The surface this nanobody covers is a largely helical, hydrophobic patch, with polar side chains around its rim and a short loop at one edge. It belongs to the flagellar export chaperone FliS from Nocardioidaceae. All structures and binding effects described here are computed, and only experiments could confirm them.

The target sequence: MNALTAHAAYQSNAVSTASPARLLVMLLERLVLDVERGRGAQQLGDWESAHKHLIHAQDIVLELESSLQVDKMQGGAELAALYAFLRNQLVQANIRRDPQLSTEALGLAQQMCDTWREAAMAAAIQ

The starting nanobody: EVQLVESGGGVVQPGRSLRLSCAASGFSVSSYLMHWVRQAPGKGLEWIGNIDSGGTTIYNPSLKSLVTISRDDSTNTLYLQMNSLRAEDTAIYYCARLRVDLEIGGLGMDSWGKGTLVTVSS

Predicted starting complex, target first:
Amino acid sequence: MNALTAHAAYQSNAVSTASPARLLVMLLERLVLDVERGRGAQQLGDWESAHKHLIHAQDIVLELESSLQVDKMQGGAELAALYAFLRNQLVQANIRRDPQLSTEALGLAQQMCDTWREAAMAAAIQ
Amino acid sequence: EVQLVESGGGVVQPGRSLRLSCAASGFSVSSYLMHWVRQAPGKGLEWIGNIDSGGTTIYNPSLKSLVTISRDDSTNTLYLQMNSLRAEDTAIYYCARLRVDLEIGGLGMDSWGKGTLVTVSS
Repeated sequence: MNALTAHAAYQSNAVSTASPARLLVMLLERLVLDVERGRGAQQLGDWESAHKHLIHAQDIVLELESSLQVDKMQGGAELAALYAFLRNQLVQANIRRDPQLSTEALGLAQQMCDTWREAAMAAAIQ
Repeated sequence: EVQLVESGGGVVQPGRSLRLSCAASGFSVSSYLMHWVRQAPGKGLEWIGNIDSGGTTIYNPSLKSLVTISRDDSTNTLYLQMNSLRAEDTAIYYCARLRVDLEIGGLGMDSWGKGTLVTVSS
């Protein structure tokens, strides 16, 4: 019973109850967390942990890139360029073991997350 | 109506400097994350950098020593200062506003201008 109840709750949280806007902010929050953890691991010299976190961050950005419908919105190509830059920055931060590149990537990820968070909050109040 | 109009491009010699402008209307540039991007002939778009509401800038590291982004809130204008220009900096330059696109459930980027052409030739 508890396993089935936990399974149902997990599936509900992962799949069915969040609006598209809420799912995106959750994804951006996870991106920020992954880059923070990757940078923290780099600063400690824990290169295995840094790699895992920064790879997960890259996967999130790839999902953002692959879900972007460039031809259905004005400025889609510009957004794709931003995502491509961020993904490459995370690749370079990981390969070069460079926490400064991670810091710059984190700043950009946080800016994107804050933009979404502010807009989602405004929409929910209305 | 929201508009972005880029200007300040032209033909310049290598090694010279140029300042591009992006005049905004219909919204305040100080309230949004504003970006510069460029497209060289036959190439894809390249992200240059941004400036947020607090005035913090982030730059593409390959361009960081060559560019500075600023804004003037009193004229609602975003700027891109470019120094030590090279032939590879020949491109059309665009400004853009990052926003939320609730219809597709994603981030959006508003870029309404035609861009401004910078040609760097010896």

Residues are numbered sequentially along each chain, not by an antibody scheme. At the start, the binder's CDR3 loop lies across target Leu79, Met112, Thr115 and Trp116, while CDR1 and CDR2 meet at target Gln111. The framework joins in, with Trp47 against target Leu82, Phe85 and Leu108.

Binder Leu107, in CDR3, rests against target Leu79, Met112 and Trp116. Is the L107M variant worth synthesizing if the goal is tighter binding? Probably not, since predicted binding is about the same. Methionine keeps target Met112 and Trp116 and trades Leu79 for Leu28 and Tyr83, while some packing against the target's loop is lost elsewhere. The gains and losses seem to cancel, and leucine stays.

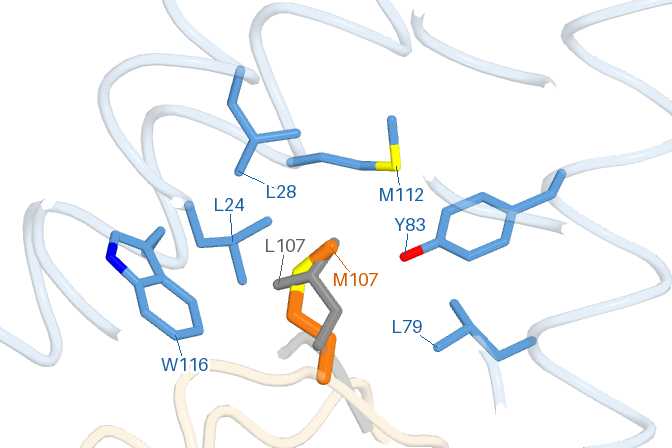
L107M, with the old side chain in gray, the new one in orange, and target residues including Leu28, Leu79, Tyr83, Met112 and Trp116 in blue. Here and below, any dashes link polar atoms that lie close in one sampled model; the text counts only contacts that most of the models share.

In CDR1, binder Leu33 leans on target Gln111. If the L33N variant were built, would it beat the best design so far? Probably not; the two are predicted to be about even. Asparagine forms a hydrogen bond to target Gln111, and binder Asp52 now touches that glutamine too. A polar contact apparently substitutes for a nonpolar one without improving on it, and the mutation is not kept.

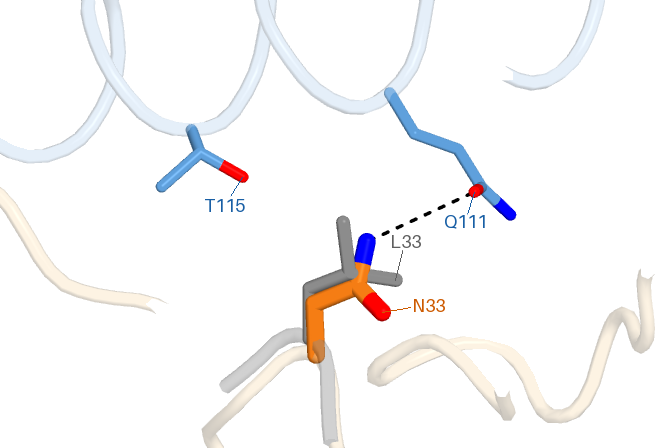
L33N beside target Gln111 and Thr115.

Binder Asp101 sits in CDR3 with no consistent contact to the target. After the D101N mutation, does binding go down? Yes, predicted binding drops sharply, and the nanobody can no longer be placed reliably on FliS. The contacts do not explain this. Asparagine keeps the shape but removes the charge, so the carboxylate may help organize the loop.

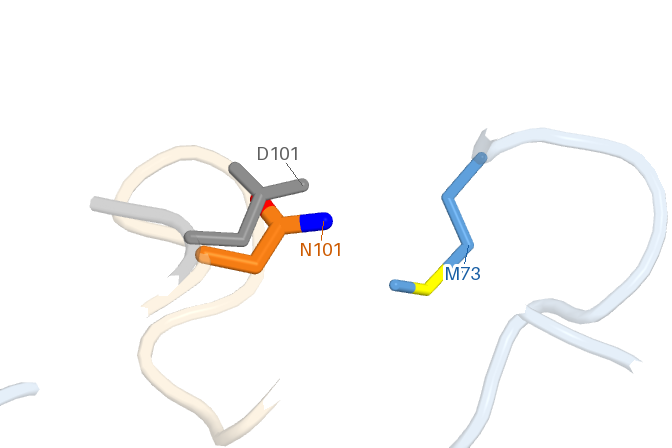
D101N with target Met73.

Binder Ile58, in CDR2, fits against a target helix at Gly107, Leu108 and Gln111. Should we expect I58H to boost binding? No, a decline is predicted. The bound arrangement becomes uncertain, so no new contacts can be assigned. A flat, polar ring may be a poor match for the shallow spot that a glycine leaves on a helix.

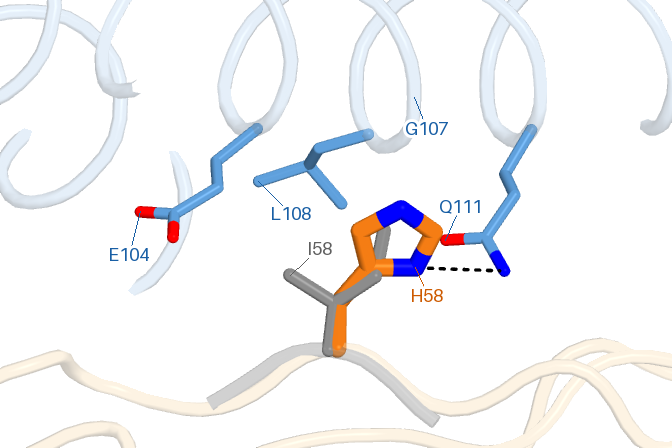
I58H with target Glu104, Gly107, Leu108 and Gln111.

At the end of CDR1, binder His35 touches target Leu82. Does H35W make the binder stickier? No, it is predicted to be far less sticky, with no dependable binding geometry. Tryptophan often pairs well with leucine, but here its larger ring system probably lacks room and crowds the middle of the interface.

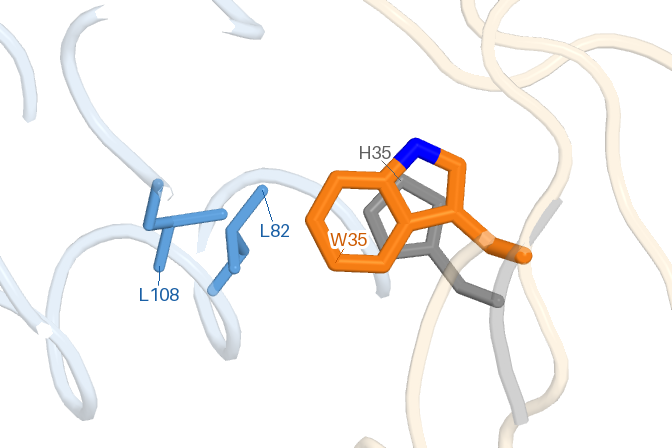
H35W near target Leu82 and Leu108.

The mutation I58L rearranges the CDR2 side chain that meets target Gly107, Leu108 and Gln111. Is this variant worth making for tighter binding? No, it is expected to bind worse, and its placement on the target is unsure. Leucine matches isoleucine in size and greasiness but, like histidine, has no branch next to the backbone. That suggests shape matters here as well as hydrophobicity.

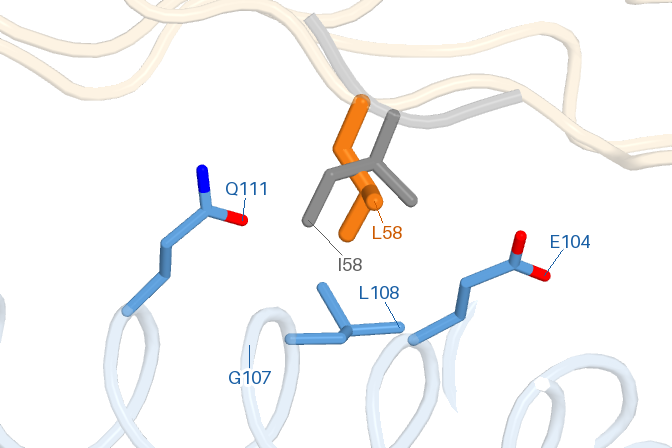
I58L with target Glu104, Gly107, Leu108 and Gln111.

Binder Gly106, in CDR3, only grazes target Leu24 and Trp116. Would a G106L design outdo the best design so far? Most likely, yes: predicted binding improves. The leucine itself merely brushes target Leu24, while binder Asp52 gains contact with target Gln111 and binder Leu107 loses its contact with target Trp116. These shifts do not clearly explain the gain, though leucine may restrain the loop or shelter a hydrophobic edge. G106L is carried forward.

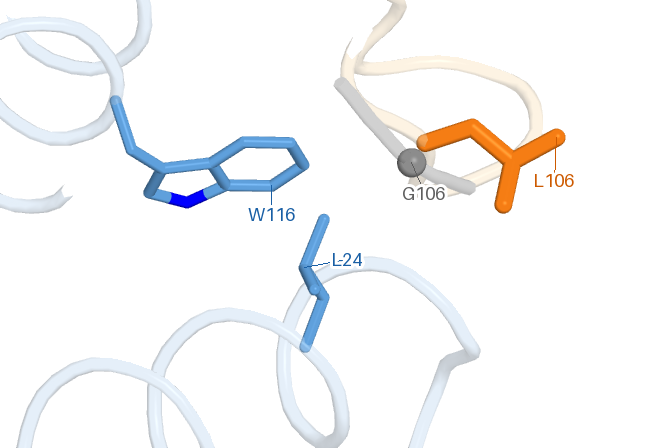
G106L near target Leu24 and Trp116.

With Leu106 in place, D101S shortens the binder's CDR3 aspartate, which still has no lasting partner on the target. Does binding fall after this mutation? Yes, the predicted fall is large, and no trustworthy complex emerges. Both serine and asparagine can form hydrogen bonds, yet neither stands in for aspartate. The negative charge is the likely missing ingredient.

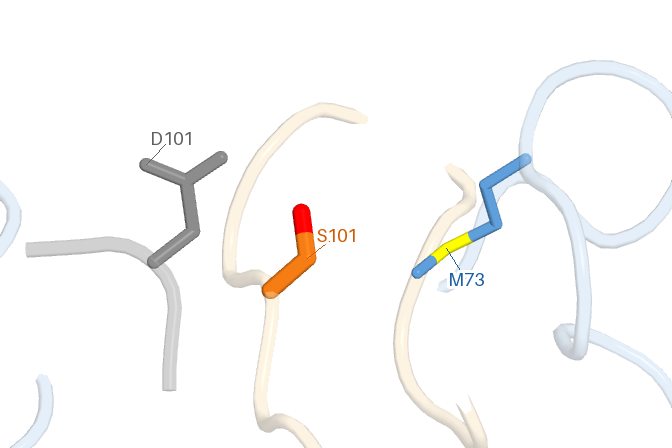
D101S, with the variant laid onto the earlier design's pose, shown with target Met73.

Next along CDR3, binder Leu102 lies against target Trp116 and Ala120. Can we expect a boost from L102R? No, the prediction is a decline. Arginine leaves those residues and touches target Ala123, farther along the helix. Its long, charged side chain probably favors solvent, giving up the nonpolar cover that leucine provides for the tryptophan.

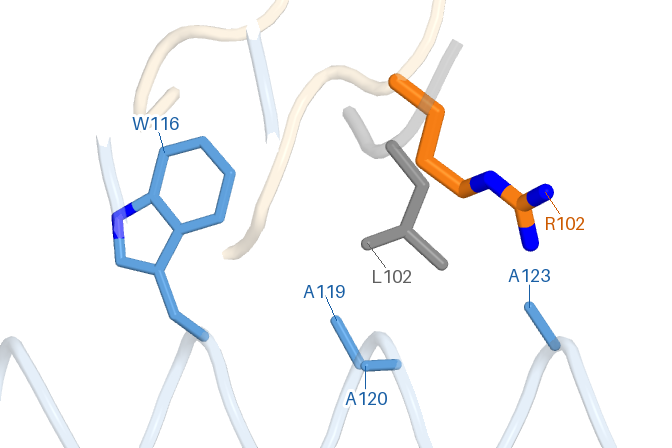
L102R with target Trp116, Ala119, Ala120 and Ala123.

Near the base of CDR3, binder Leu98 contacts target Met112 and Thr115. Does L98S give the nanobody a firmer grip? No, the modelled grip is much weaker, and where the binder sits becomes unclear. Small, polar serine would plausibly leave a gap where leucine fills the space between loop and helix.

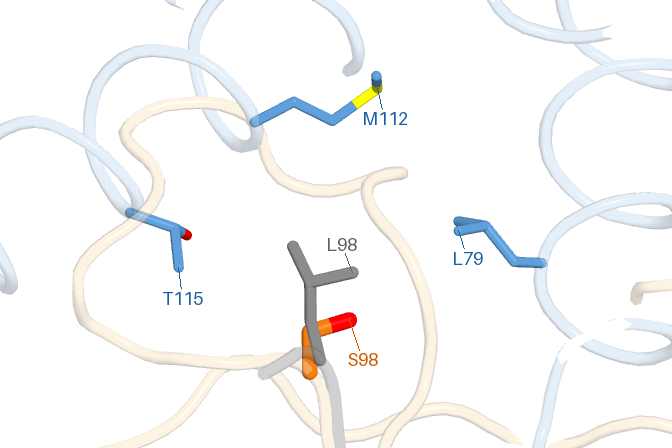
L98S, with the variant laid onto the earlier design's pose, among target Leu79, Met112 and Thr115.

Binder Met109, in CDR3, nestles among target Gly75, Glu78, Leu79 and Leu82, where the target's loop runs into a helix. Is M109Y worth synthesizing to tighten binding? No, it is predicted to bind far worse, without a well-defined position on FliS. Methionine can bend to follow this surface, whereas a broad, rigid tyrosine ring probably cannot.

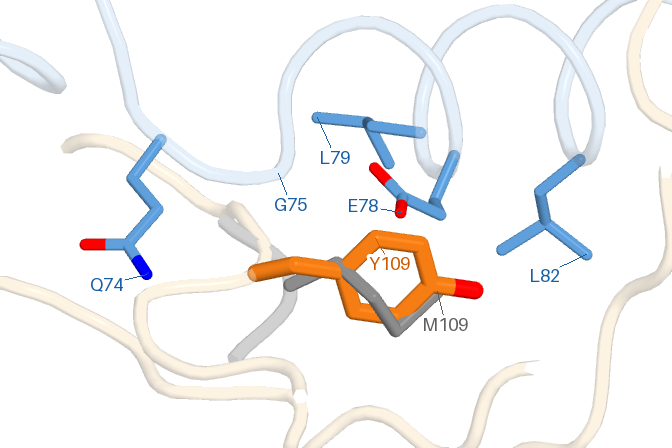
M109Y with target Gln74, Gly75, Glu78, Leu79 and Leu82.

Binder Gly105, also in CDR3, skims target Pro20, Ala21 and Leu24. If G105R were built, would it beat the best design so far? No, it is expected to fall far short, and no convincing bound structure is found. There may be too little room for a bulky, charged residue beside this nonpolar patch, or the loop may need a turn that glycine makes easily.

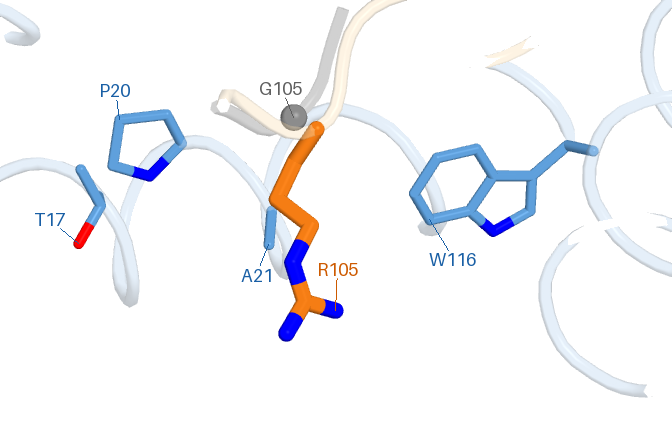
G105R with target Thr17, Pro20, Ala21 and Trp116.

The mutation M109S puts a small, polar residue in place of the CDR3 methionine that meets target Gly75, Glu78, Leu79 and Leu82. Does binding go down? Yes, steeply in the prediction, and the way the partners meet is left in doubt. Serine is probably too short to reach the target's leucines. Taken with the tyrosine result, this suggests a need for a long, pliable, nonpolar side chain.

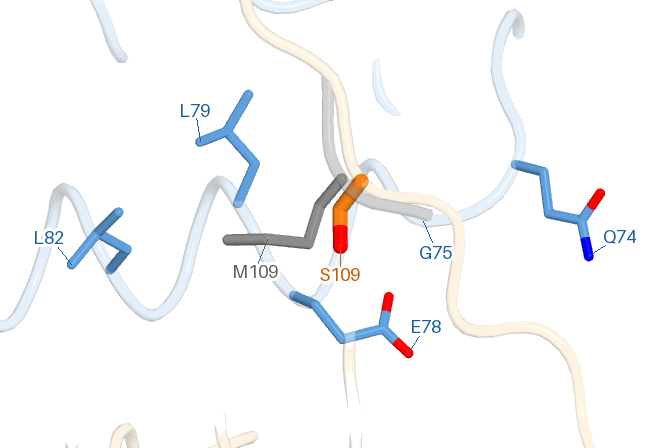
M109S with target Gln74, Gly75, Glu78, Leu79 and Leu82.

In the best design so far, Asp52 of the binder's CDR2 both touches target Gln111 and forms a hydrogen bond to it. Should we expect D52T to strengthen binding? No, weaker binding is predicted. Threonine still touches the glutamine, but the hydrogen bond is gone. Its hydroxyl, held closer to the backbone, is probably less well placed than a carboxylate to meet the amide.

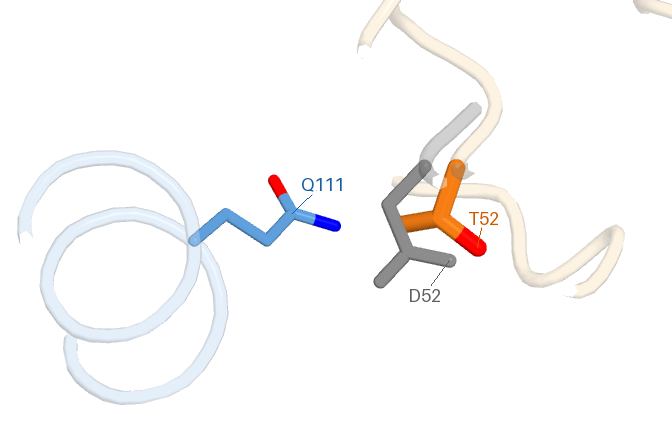
D52T beside target Gln111.

Binder Gly108, in CDR3, makes only glancing contact with target Met73 and Leu79. Does G108V make this binder stickier? Yes, it is predicted to be stickier. Valine touches the same residues just as lightly, while binder Leu98 loses target Met112 and binder Val100 loses target Ala119, so the contacts do not account for the gain. One possibility is that valine stiffens the loop beside a nonpolar surface, lowering the cost of ordering it. G108V is carried forward alongside G106L.

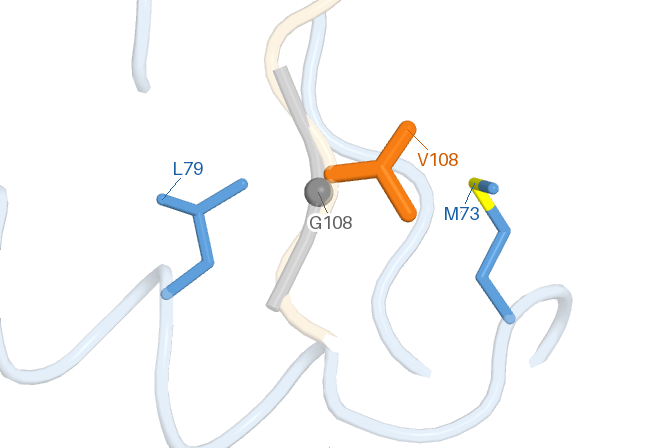
G108V near target Met73 and Leu79.

Binder Ile58 still rests on target Gly107, Leu108 and Gln111. Is the I58P variant worth making for a tighter hold? No, its computed binding is far worse. Proline keeps only the contact with target Gln111. Elsewhere, binder Val100 regains target Ala119 and binder Trp112 forms a hydrogen bond to target Gln74, but these evidently do not compensate. Proline probably lacks isoleucine's reach and may also distort the CDR2 backbone.

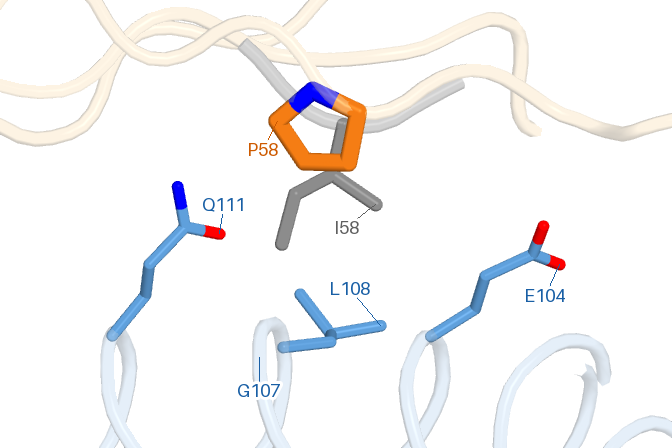
I58P with target Glu104, Gly107, Leu108 and Gln111.

The mutation L33I swaps the CDR1 leucine that touches target Gln111 for its isomer. Would this design bind better than the best design so far? No, it is predicted to bind much worse. Isoleucine still touches the glutamine, but binder Asp52 loses its hydrogen bond there, and binder Leu102 loses contact with target Ala21. Leucine and the tolerated asparagine both branch one carbon farther out than isoleucine, so bulk close to the backbone may be what disturbs the neighbors.

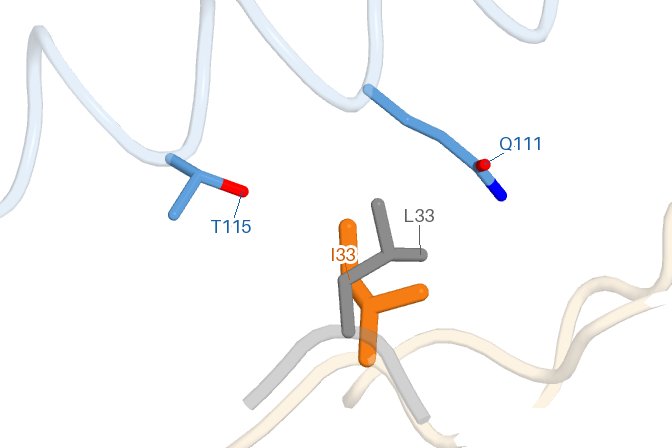
L33I beside target Gln111 and Thr115.

The best design overall carries G106L and G108V. It is predicted to bind far better than the starting nanobody, and its interface is modelled with confidence.

Its sequence: EVQLVESGGGVVQPGRSLRLSCAASGFSVSSYLMHWVRQAPGKGLEWIGNIDSGGTTIYNPSLKSLVTISRDDSTNTLYLQMNSLRAEDTAIYYCARLRVDLEIGLLVMDSWGKGTLVTVSS

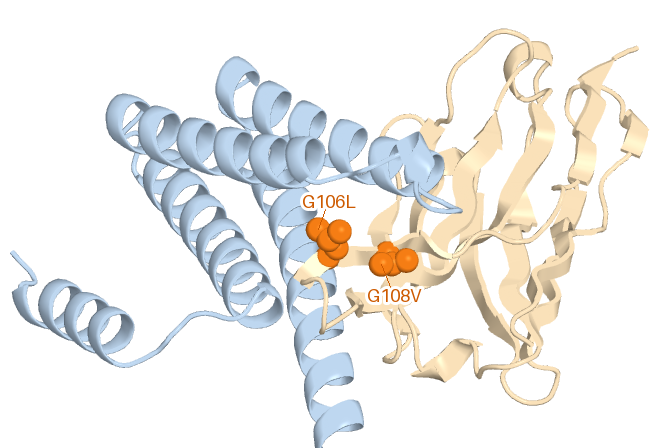
The whole final complex, with the target in pale blue, the binder in pale orange, and the side chains from G106L and G108V as orange spheres.

For this face of FliS, the predictions favor a CDR3 rich in nonpolar side chains. Binder Leu98, Val100 and Leu102 cover the region around target Thr115 and Trp116, and binder Met109 fits beside target Leu79 and Leu82, where neither a small polar residue nor a bulky ring replaces it. Binder position 107 accepts leucine or methionine. Leucine at 106 and valine at 108 are favored over glycine despite their light contact, while Gly105 and the charged Asp101 are best kept even though they hardly touch the target.

Around target Gln111, the predictions favor precise shape and hydrogen bonding: isoleucine at binder position 58, aspartate at 52, and leucine or asparagine at 33. The modelled interface also includes hydrogen bonds from binder Asn50, Ser53 and Ser111, the packing of binder Trp47, and a salt bridge from binder Lys64 to target Glu104, though none of these is probed by mutation. The changes to avoid in the binder are extra bulk at His35, serine at 98 or 109, arginine at 102 or 105, and loss of the charge at 101. At positions 33 and 58, even exchanging leucine and isoleucine is predicted to weaken binding.